The target was the L-rhamnose operon regulatory protein RhaS.

Target sequence: MKYRELKPTIALEPYIHSFWELKGDETDSQWERNFPDGCPGLVINLGNECITDNGVLRMDFGKTYAVGTMTSFKDSFIEEGTHLFGVCLKPASFSNFYSFAALNELTGKTVQFEKSNSFSIEKLIRNPADYLNSFFVNRLQTTHNGLLQSVIADIHRSNGQLSIDHLAKRNFVTVRWLERNFKTYIGITPKAYSNIVRFQNAFALIKSSSNEQSLLDIAFECGFYDHSHLANEIKRNTGVFPSQL

Starting nanobody, numbered sequentially along its chain: EVQLVESGGGLVQPGGSLRLSCAASGFTFGRYNMSWVRQAPGKGLEWVATIGSRGDNKYYVDSVKGRFTISRDNAKKSLYLQMNSLRAEDTAVYYCARSSELTPLGEGDPYFGHRGQGTLVTVSS

Predicted starting complex, target first:
Amino acid sequence: MKYRELKPTIALEPYIHSFWELKGDETDSQWERNFPDGCPGLVINLGNECITDNGVLRMDFGKTYAVGTMTSFKDSFIEEGTHLFGVCLKPASFSNFYSFAALNELTGKTVQFEKSNSFSIEKLIRNPADYLNSFFVNRLQTTHNGLLQSVIADIHRSNGQLSIDHLAKRNFVTVRWLERNFKTYIGITPKAYSNIVRFQNAFALIKSSSNEQSLLDIAFECGFYDHSHLANEIKRNTGVFPSQL
Amino acid sequence: EVQLVESGGGLVQPGGSLRLSCAASGFTFGRYNMSWVRQAPGKGLEWVATIGSRGDNKYYVDSVKGRFTISRDNAKKSLYLQMNSLRAEDTAVYYCARSSELTPLGEGDPYFGHRGQGTLVTVSS
Repeated sequence: MKYRELKPTIALEPYIHSFWELKGDETDSQWERNFPDGCPGLVINLGNECITDNGVLRMDFGKTYAVGTMTSFKDSFIEEGTHLFGVCLKPASFSNFYSFAALNELTGKTVQFEKSNSFSIEKLIRNPADYLNSFFVNRLQTTHNGLLQSVIADIHRSNGQLSIDHLAKRNFVTVRWLERNFKTYIGITPKAYSNIVRFQNAFALIKSSSNEQSLLDIAFECGFYDHSHLANEIKRNTGVFPSQL
Repeated sequence: EVQLVESGGGLVQPGGSLRLSCAASGFTFGRYNMSWVRQAPGKGLEWVATIGSRGDNKYYVDSVKGRFTISRDNAKKSLYLQMNSLRAEDTAVYYCARSSELTPLGEGDPYFGHRGQGTLVTVSS
């Protein structure tokens, strides 16, 4: 399996993490699991049909799909002939490009886009980097949501450990405001988003620490009640217990 | 070894028709989406059409829609392109390829994978 990323042009960096490409080679014939990251995305299939969403969705050649914010892991089957190109959007950035689609309607889903919202296969094949940069620059609708961005930044800086009440107080907003804005622009609750960030931090520590930290030590560091709470959250997001990682 | 052999090209008048064929071997043909690409004299490669592995999904570049029809016969491991209402701008060497070997990020030749020598189509009065 070959994977690579391209950095978007500077104008798009506040909204887009990366463009990415995934190609299966002759050694591939397996399910690949993707974990929640709080980010929506777009995918176009440039290769053989790809079975995704734990076996329930078929992505066909030349079709563009919107990937809503994930609420749990999703499996995709990767094999020789798989060829996917995608866009990893930053949280709250989907509406800057696709204002007609409220992101809470896409949560946990992968849906095929209409032609008018889809990538041009011809232009993408000819020059994907230049095409994608132009595509998103031309669609970009800059809206100021500095309060939402400040809350997102606080969640990341605290590794998902601040309560929703604390986040609201620090940013001079109400809890109701947070709930409404996260639903509309991120597609999940502030608590669910914070829990994904906390999960990602704990997962990184489990992968990097090997046998150097106990699960209880990691649970304490990441703000879980105990190692059982940590283990259950790892299983909910990855489908396996920490011992199986 | 993957092999793709194109045939059926030739000289034709504007408005005429040709049927291109591609014989495939060395891989499980029915598992792969297949594409036709072309290269006009002095120009880069252009994607023309793609057909899904089961023959059910067909995609065309805008300049050939309504004139060209892609098809396949998985039992014969063969890919076809029926070209009708040919125009001078259709003059090119035509290649078949496995669609997964299209390289959109520009590393090397964008259709650099397994391809044959191609078949020349010349549309001229």

All structures and mutation effects described here were computed predictions, not measurements.

The first mutant was Y59R/G113K. In the binder's CDR2, Y59 hydrogen-bonded to the backbone of target F61 and lay against F61 and K63, while G113 in CDR3 had no stable contact. Carrying Y59R/G113K, the binder was predicted to attach less firmly, so the start remained the running best. The mutant could not be placed reliably on the target, which left the cause unresolved.

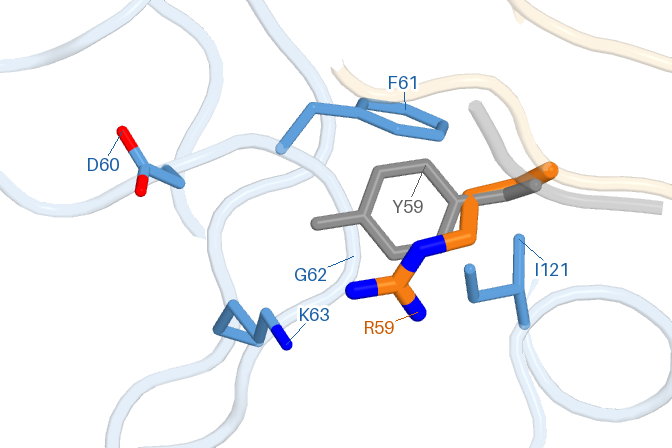
Y59R, with the old side chain gray, the new one orange, and target D60, F61, G62, K63 and I121 blue. The close-ups each come from a single predicted structure, whose polar contacts are dashed; some don't hold up in repeat predictions, and the text doesn't count them.

E107N replaced a CDR3 glutamate that formed a salt bridge with target R4. The variant's predicted affinity decreased, and it was set aside. Its position on the target was uncertain, but a shorter, neutral amide was plausibly a poorer partner for arginine.

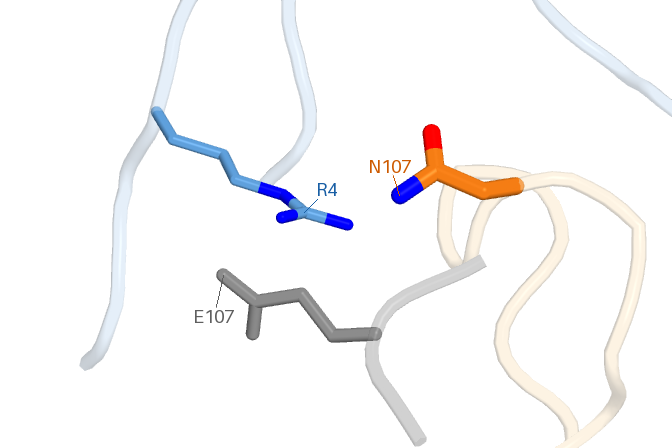
E107N laid onto the earlier design's pose, beside target R4.

N33D/L105D altered two loops. In CDR1, N33 hydrogen-bonded with target G47 and N48, and in CDR3, L105 rested against target R4, L6, E21, F85 and P128. With N33D/L105D, the modelled binder held the target far less firmly, and neither mutation was kept. No dependable pose emerged. Burying a carboxylate in place of leucine could have been costly, although the effects of the two mutations could not be separated.

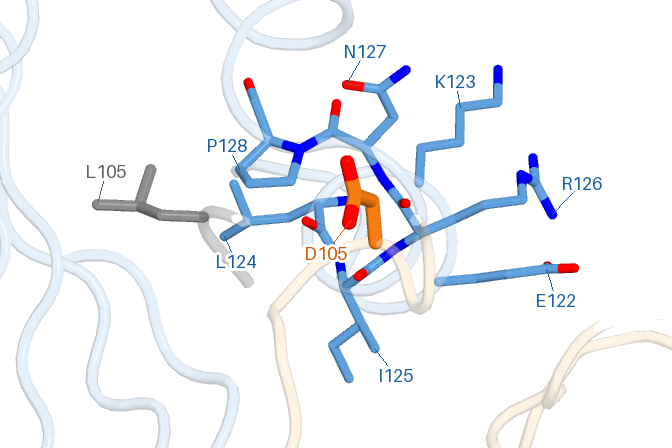
L105D laid onto the earlier design's pose, with target residues E122 through P128.

K58A/G113K changed a CDR2 residue and a CDR3 residue, neither in steady contact with the target. As a result, computed affinity increased greatly, and this mutant became the running best. A58 still had no lasting contact, and K113 only grazed target E26. Elsewhere, binder R98 gained a salt bridge with target E80, L102 met target F61, and T103 hydrogen-bonded to target E21, while binder Y59 and P104 lost some packing. The benefit therefore seemed indirect, perhaps through a resettling of CDR3, and could not be assigned to either mutation alone.

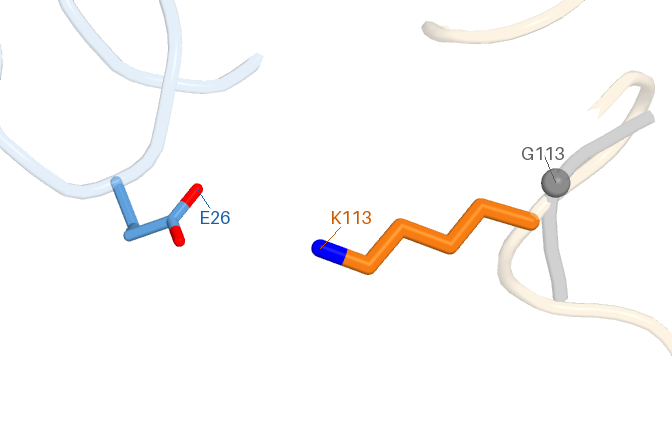
G113K, shown with target E26.

T103V removed the CDR3 hydroxyl of a residue that hydrogen-bonded to target E21 and sat against H83 and I125. Carrying T103V, the binder was expected to attach less firmly than the running best, so threonine stayed. V103 kept that packing and made a backbone hydrogen bond to target K23, but the E21 bond disappeared, and binder L102 left target F61 and I125. Since valine resembles threonine in shape, the missing hydroxyl was the likely cause.

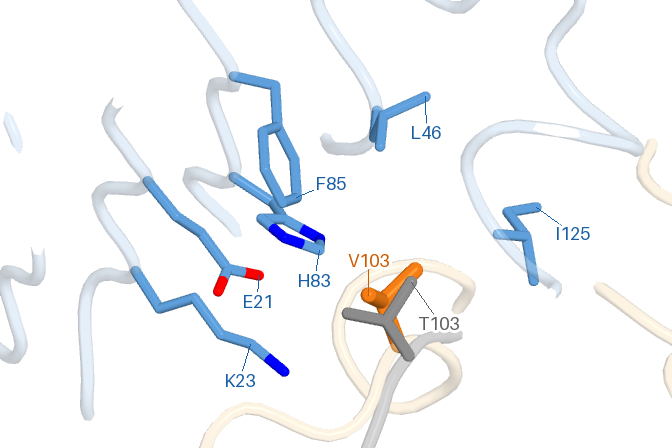
T103V among target E21, K23, L46, H83, F85 and I125.

R31K/R54N replaced two arginines. R31 in CDR1 formed a salt bridge with target E79 and a backbone hydrogen bond to N48, while R54 in CDR2 paired with target E49 and D60, near the like-charged R58. The variant's predicted affinity decreased, and both arginines were retained. K31 preserved only the backbone bond, and N54 found no steady partner. Lost charge pairing across this acidic patch probably accounted for the decline.

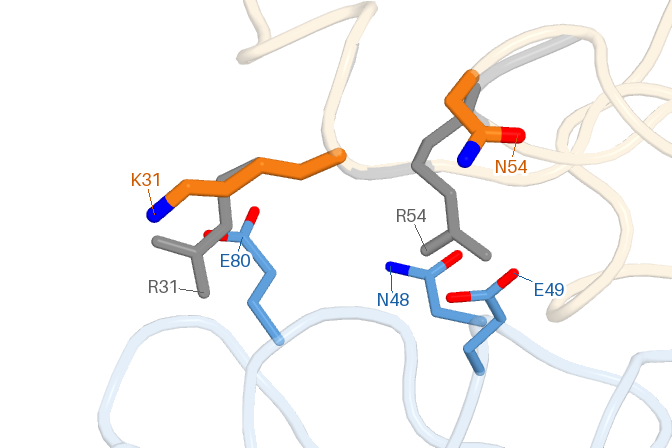
R31K/R54N, with the old binder laid onto the new pose, near target N48, E49 and E80.

R31Y/Y32E changed R31 again, together with its CDR1 neighbour Y32, which leaned on target N48 and hydrogen-bonded to E80. With this pair, the binder was predicted to hold the target far less firmly, and the running best stood. Y31 scarcely reached target N48, whereas E32 hydrogen-bonded to it. The salt bridges from binder positions 31 and 98 were gone, as was some L102 packing. Removing a positive charge and adding a negative one likely suited target E79 and E80 poorly.

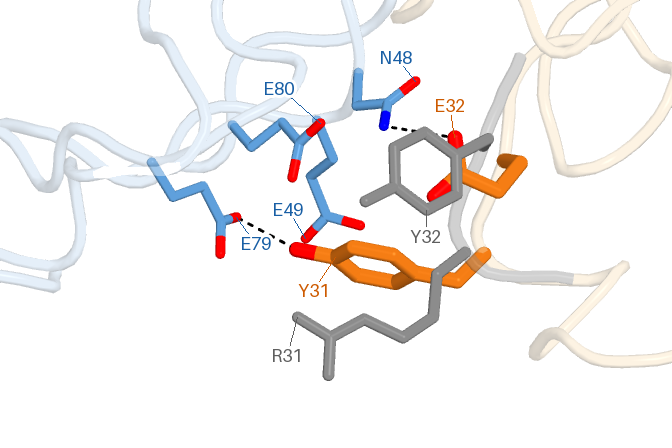
R31Y/Y32E beside target N48, E49, E79 and E80.

R98V replaced the CDR3 arginine that paired with target E80. As a result of R98V, modelled affinity fell sharply, and the mutation was dropped. V98 made no stable contact, the binder shifted on the target, and its L102 and T103 lost hydrophobic packing. The salt bridge may thus have helped to position the whole loop.

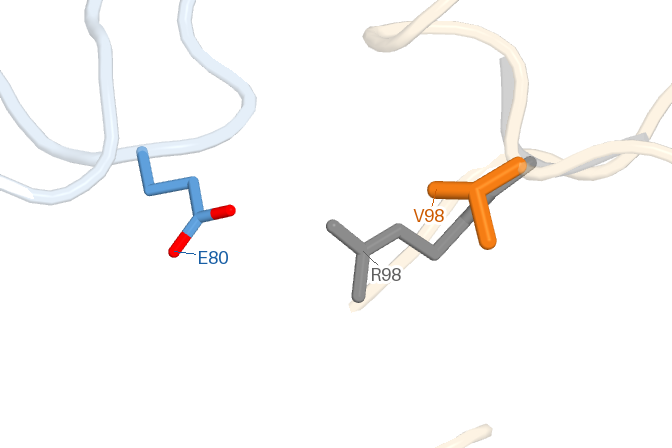
R98V, shown with target E80.

Y59N shortened the CDR2 tyrosine, which then hydrogen-bonded to the backbone of target F61 and covered F61, G62 and I121. Carrying Y59N, the binder was predicted to attach with about equal firmness, leaving the running best unchanged. N59 touched only target F61. Binder Y32 and W47 gained packing while L105 lost some, so small adjustments elsewhere may have offset the loss of the ring.

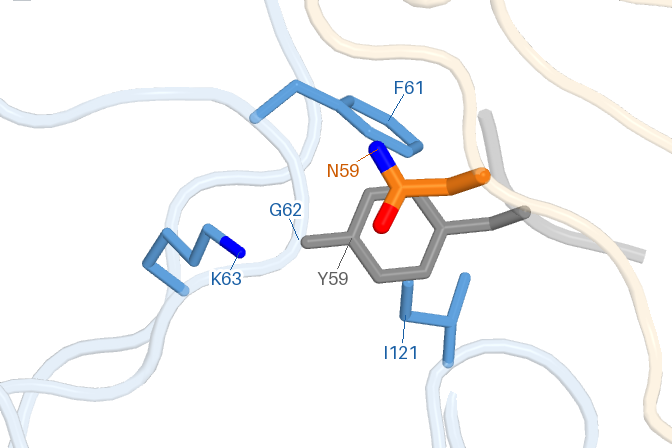
Y59N near target F61, G62, K63 and I121.

D109Q neutralized a CDR3 aspartate that formed a salt bridge with target K2. The variant's computed affinity decreased greatly, and aspartate was kept. There was no trustworthy pose to inspect, but the result suggested that a negative charge mattered beside the target's basic N-terminal strand.

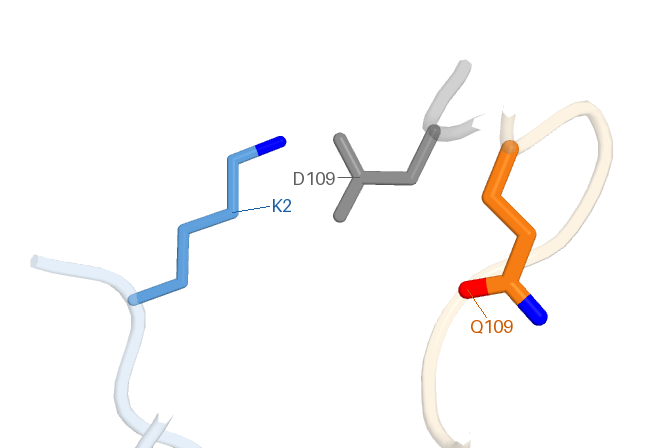
D109Q laid onto the earlier design's pose, beside target K2.

Y32W enlarged the CDR1 aromatic residue that lay on target N48 and hydrogen-bonded to E80. With Y32W, the modelled binder held the target more firmly, and this mutant became the running best. W32 gave up the hydrogen bond but spread across target N48, E80 and G81. Because glycine leaves the backbone exposed, a broad, flat ring probably gained more in packing than the hydroxyl had provided.

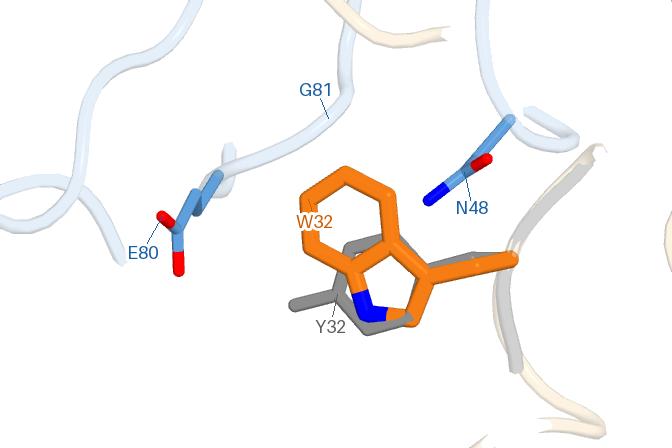
Y32W with target N48, E80 and G81.

W32F/D109K shrank that ring and reversed the charge paired with target K2. As a result, predicted affinity decreased greatly, and neither mutation was carried forward. F32 still covered target E80 and G81 but lost N48, and K109 had no steady contact. The broken salt bridge was a plausible cause, in keeping with D109Q, though the smaller ring may also have contributed.

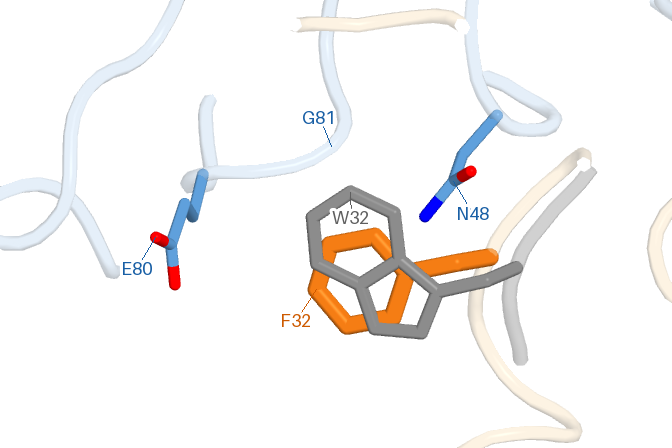
W32F with target N48, E80 and G81.

Y59R/E101G changed Y59, now resting on target F61, G62 and I121, and the CDR3 residue E101, which only brushed target K23. Carrying both mutations, the binder was expected to attach more firmly, and it became the running best. R59 preserved the packing and hydrogen-bonded to the backbone of target G62, despite the nearby positive charge of K63. G101 lightly touched target K23, L46, G47 and H83. Binder N33, N57 and D62 gained packing, while W32 lost target N48. Glycine may have let the loop settle closer, but neither mutation was tested alone. Y59R had also been in the weaker first mutant, so partner mutations and background evidently mattered.

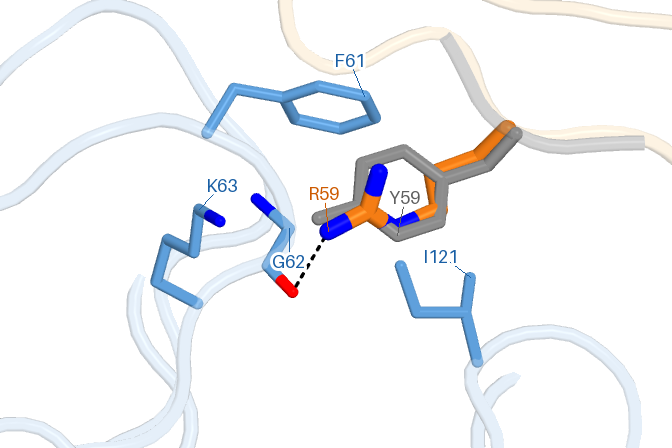
Y59R near target F61, G62, K63 and I121.

L102W/E107D lay within CDR3. L102 nestled against target L46, F61 and I125 and made a backbone hydrogen bond to H83, while the backbone of E107 bonded to target K2. The variant's modelled affinity decreased steeply, and it was discarded. W102 kept target H83 and I125 but lost L46 and F61, and D107 merely grazed target R4. Binder N33, W47 and S100 also lost contacts. Tryptophan may have been too bulky for the leucine's site, although the shortened acid could have shared the blame.

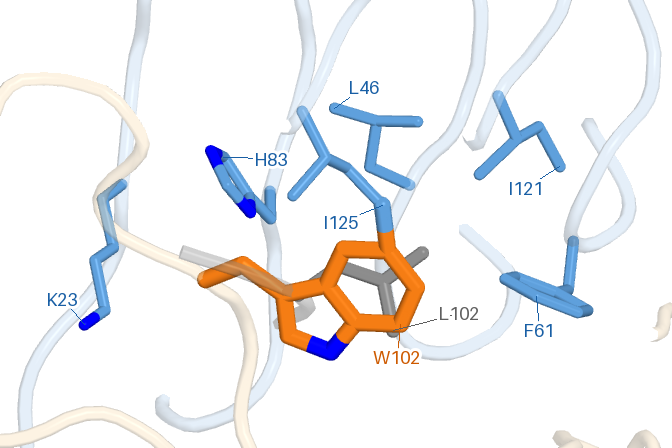
L102W among target K23, L46, F61, H83, I121 and I125.

S100K replaced a small CDR3 residue whose backbone hydrogen-bonded to target K23. With S100K, the binder was predicted to hold the target far less firmly, so serine remained. K100 made only glancing contact with target K23, G24, E80 and G81. The backbone bond vanished, and binder L105 and E107 both lost contact with target K2. A long, positive side chain beside a target lysine probably disturbed the loop's fit.

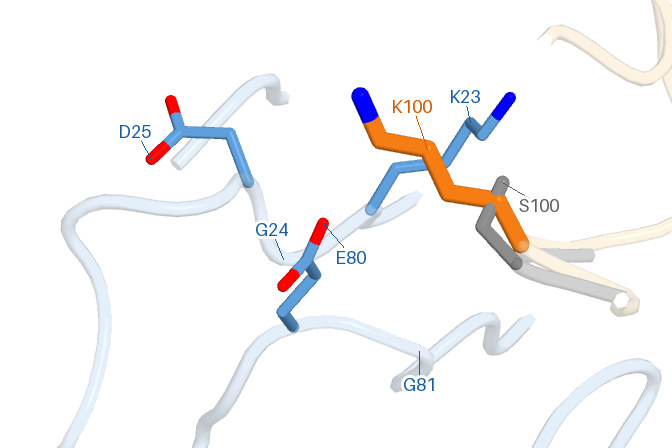
S100K near target K23, G24, D25, E80 and G81.

The best design overall carried Y32W/K58A/Y59R/E101G/G113K. Its interface was modelled with confidence, and its predicted binding was far stronger than that of the start.

Final sequence: EVQLVESGGGLVQPGGSLRLSCAASGFTFGRWNMSWVRQAPGKGLEWVATIGSRGDNARYVDSVKGRFTISRDNAKKSLYLQMNSLRAEDTAVYYCARSSGLTPLGEGDPYFKHRGQGTLVTVSS

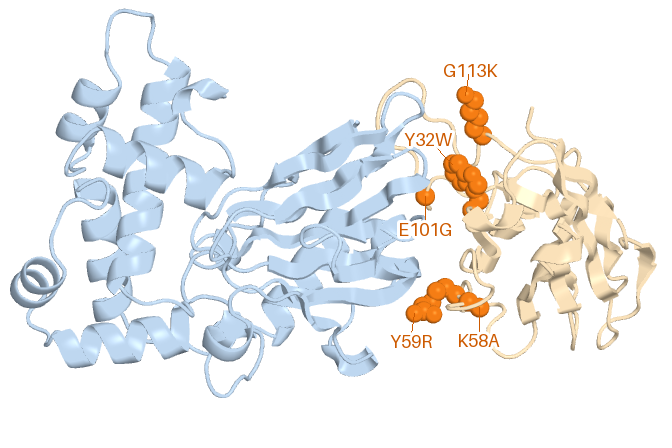
The whole final complex, with the target pale blue, the binder pale orange, and side chains that differ from the start as orange spheres.

Taken together, the predictions favored a binder that matched two oppositely charged regions of the target. Binder arginines at 31, 54 and 98 met the target acids E79, E49, D60 and E80, while binder E107 and D109 lay by the basic region around target K2, R4 and K23. The favored packing came from tryptophan at 32, over target E80 and G81, and from leucine at 102, against target L46, F61 and I125, supported by binder L105 and framework W47. Small polar residues, binder N33, S100 and T103, supplied hydrogen bonds. Position 59 accepted several kinds of side chain, and A58, G101 and K113 belonged to favored pairs despite making little or no contact.

The predictions disfavored neutralizing or reversing the paired charges, removing the hydroxyl at 103 and placing lysine at 100. Less certainly, because the evidence came from double mutants, they also argued against acids at 32, 33 or 105 and a bulky ring at 102.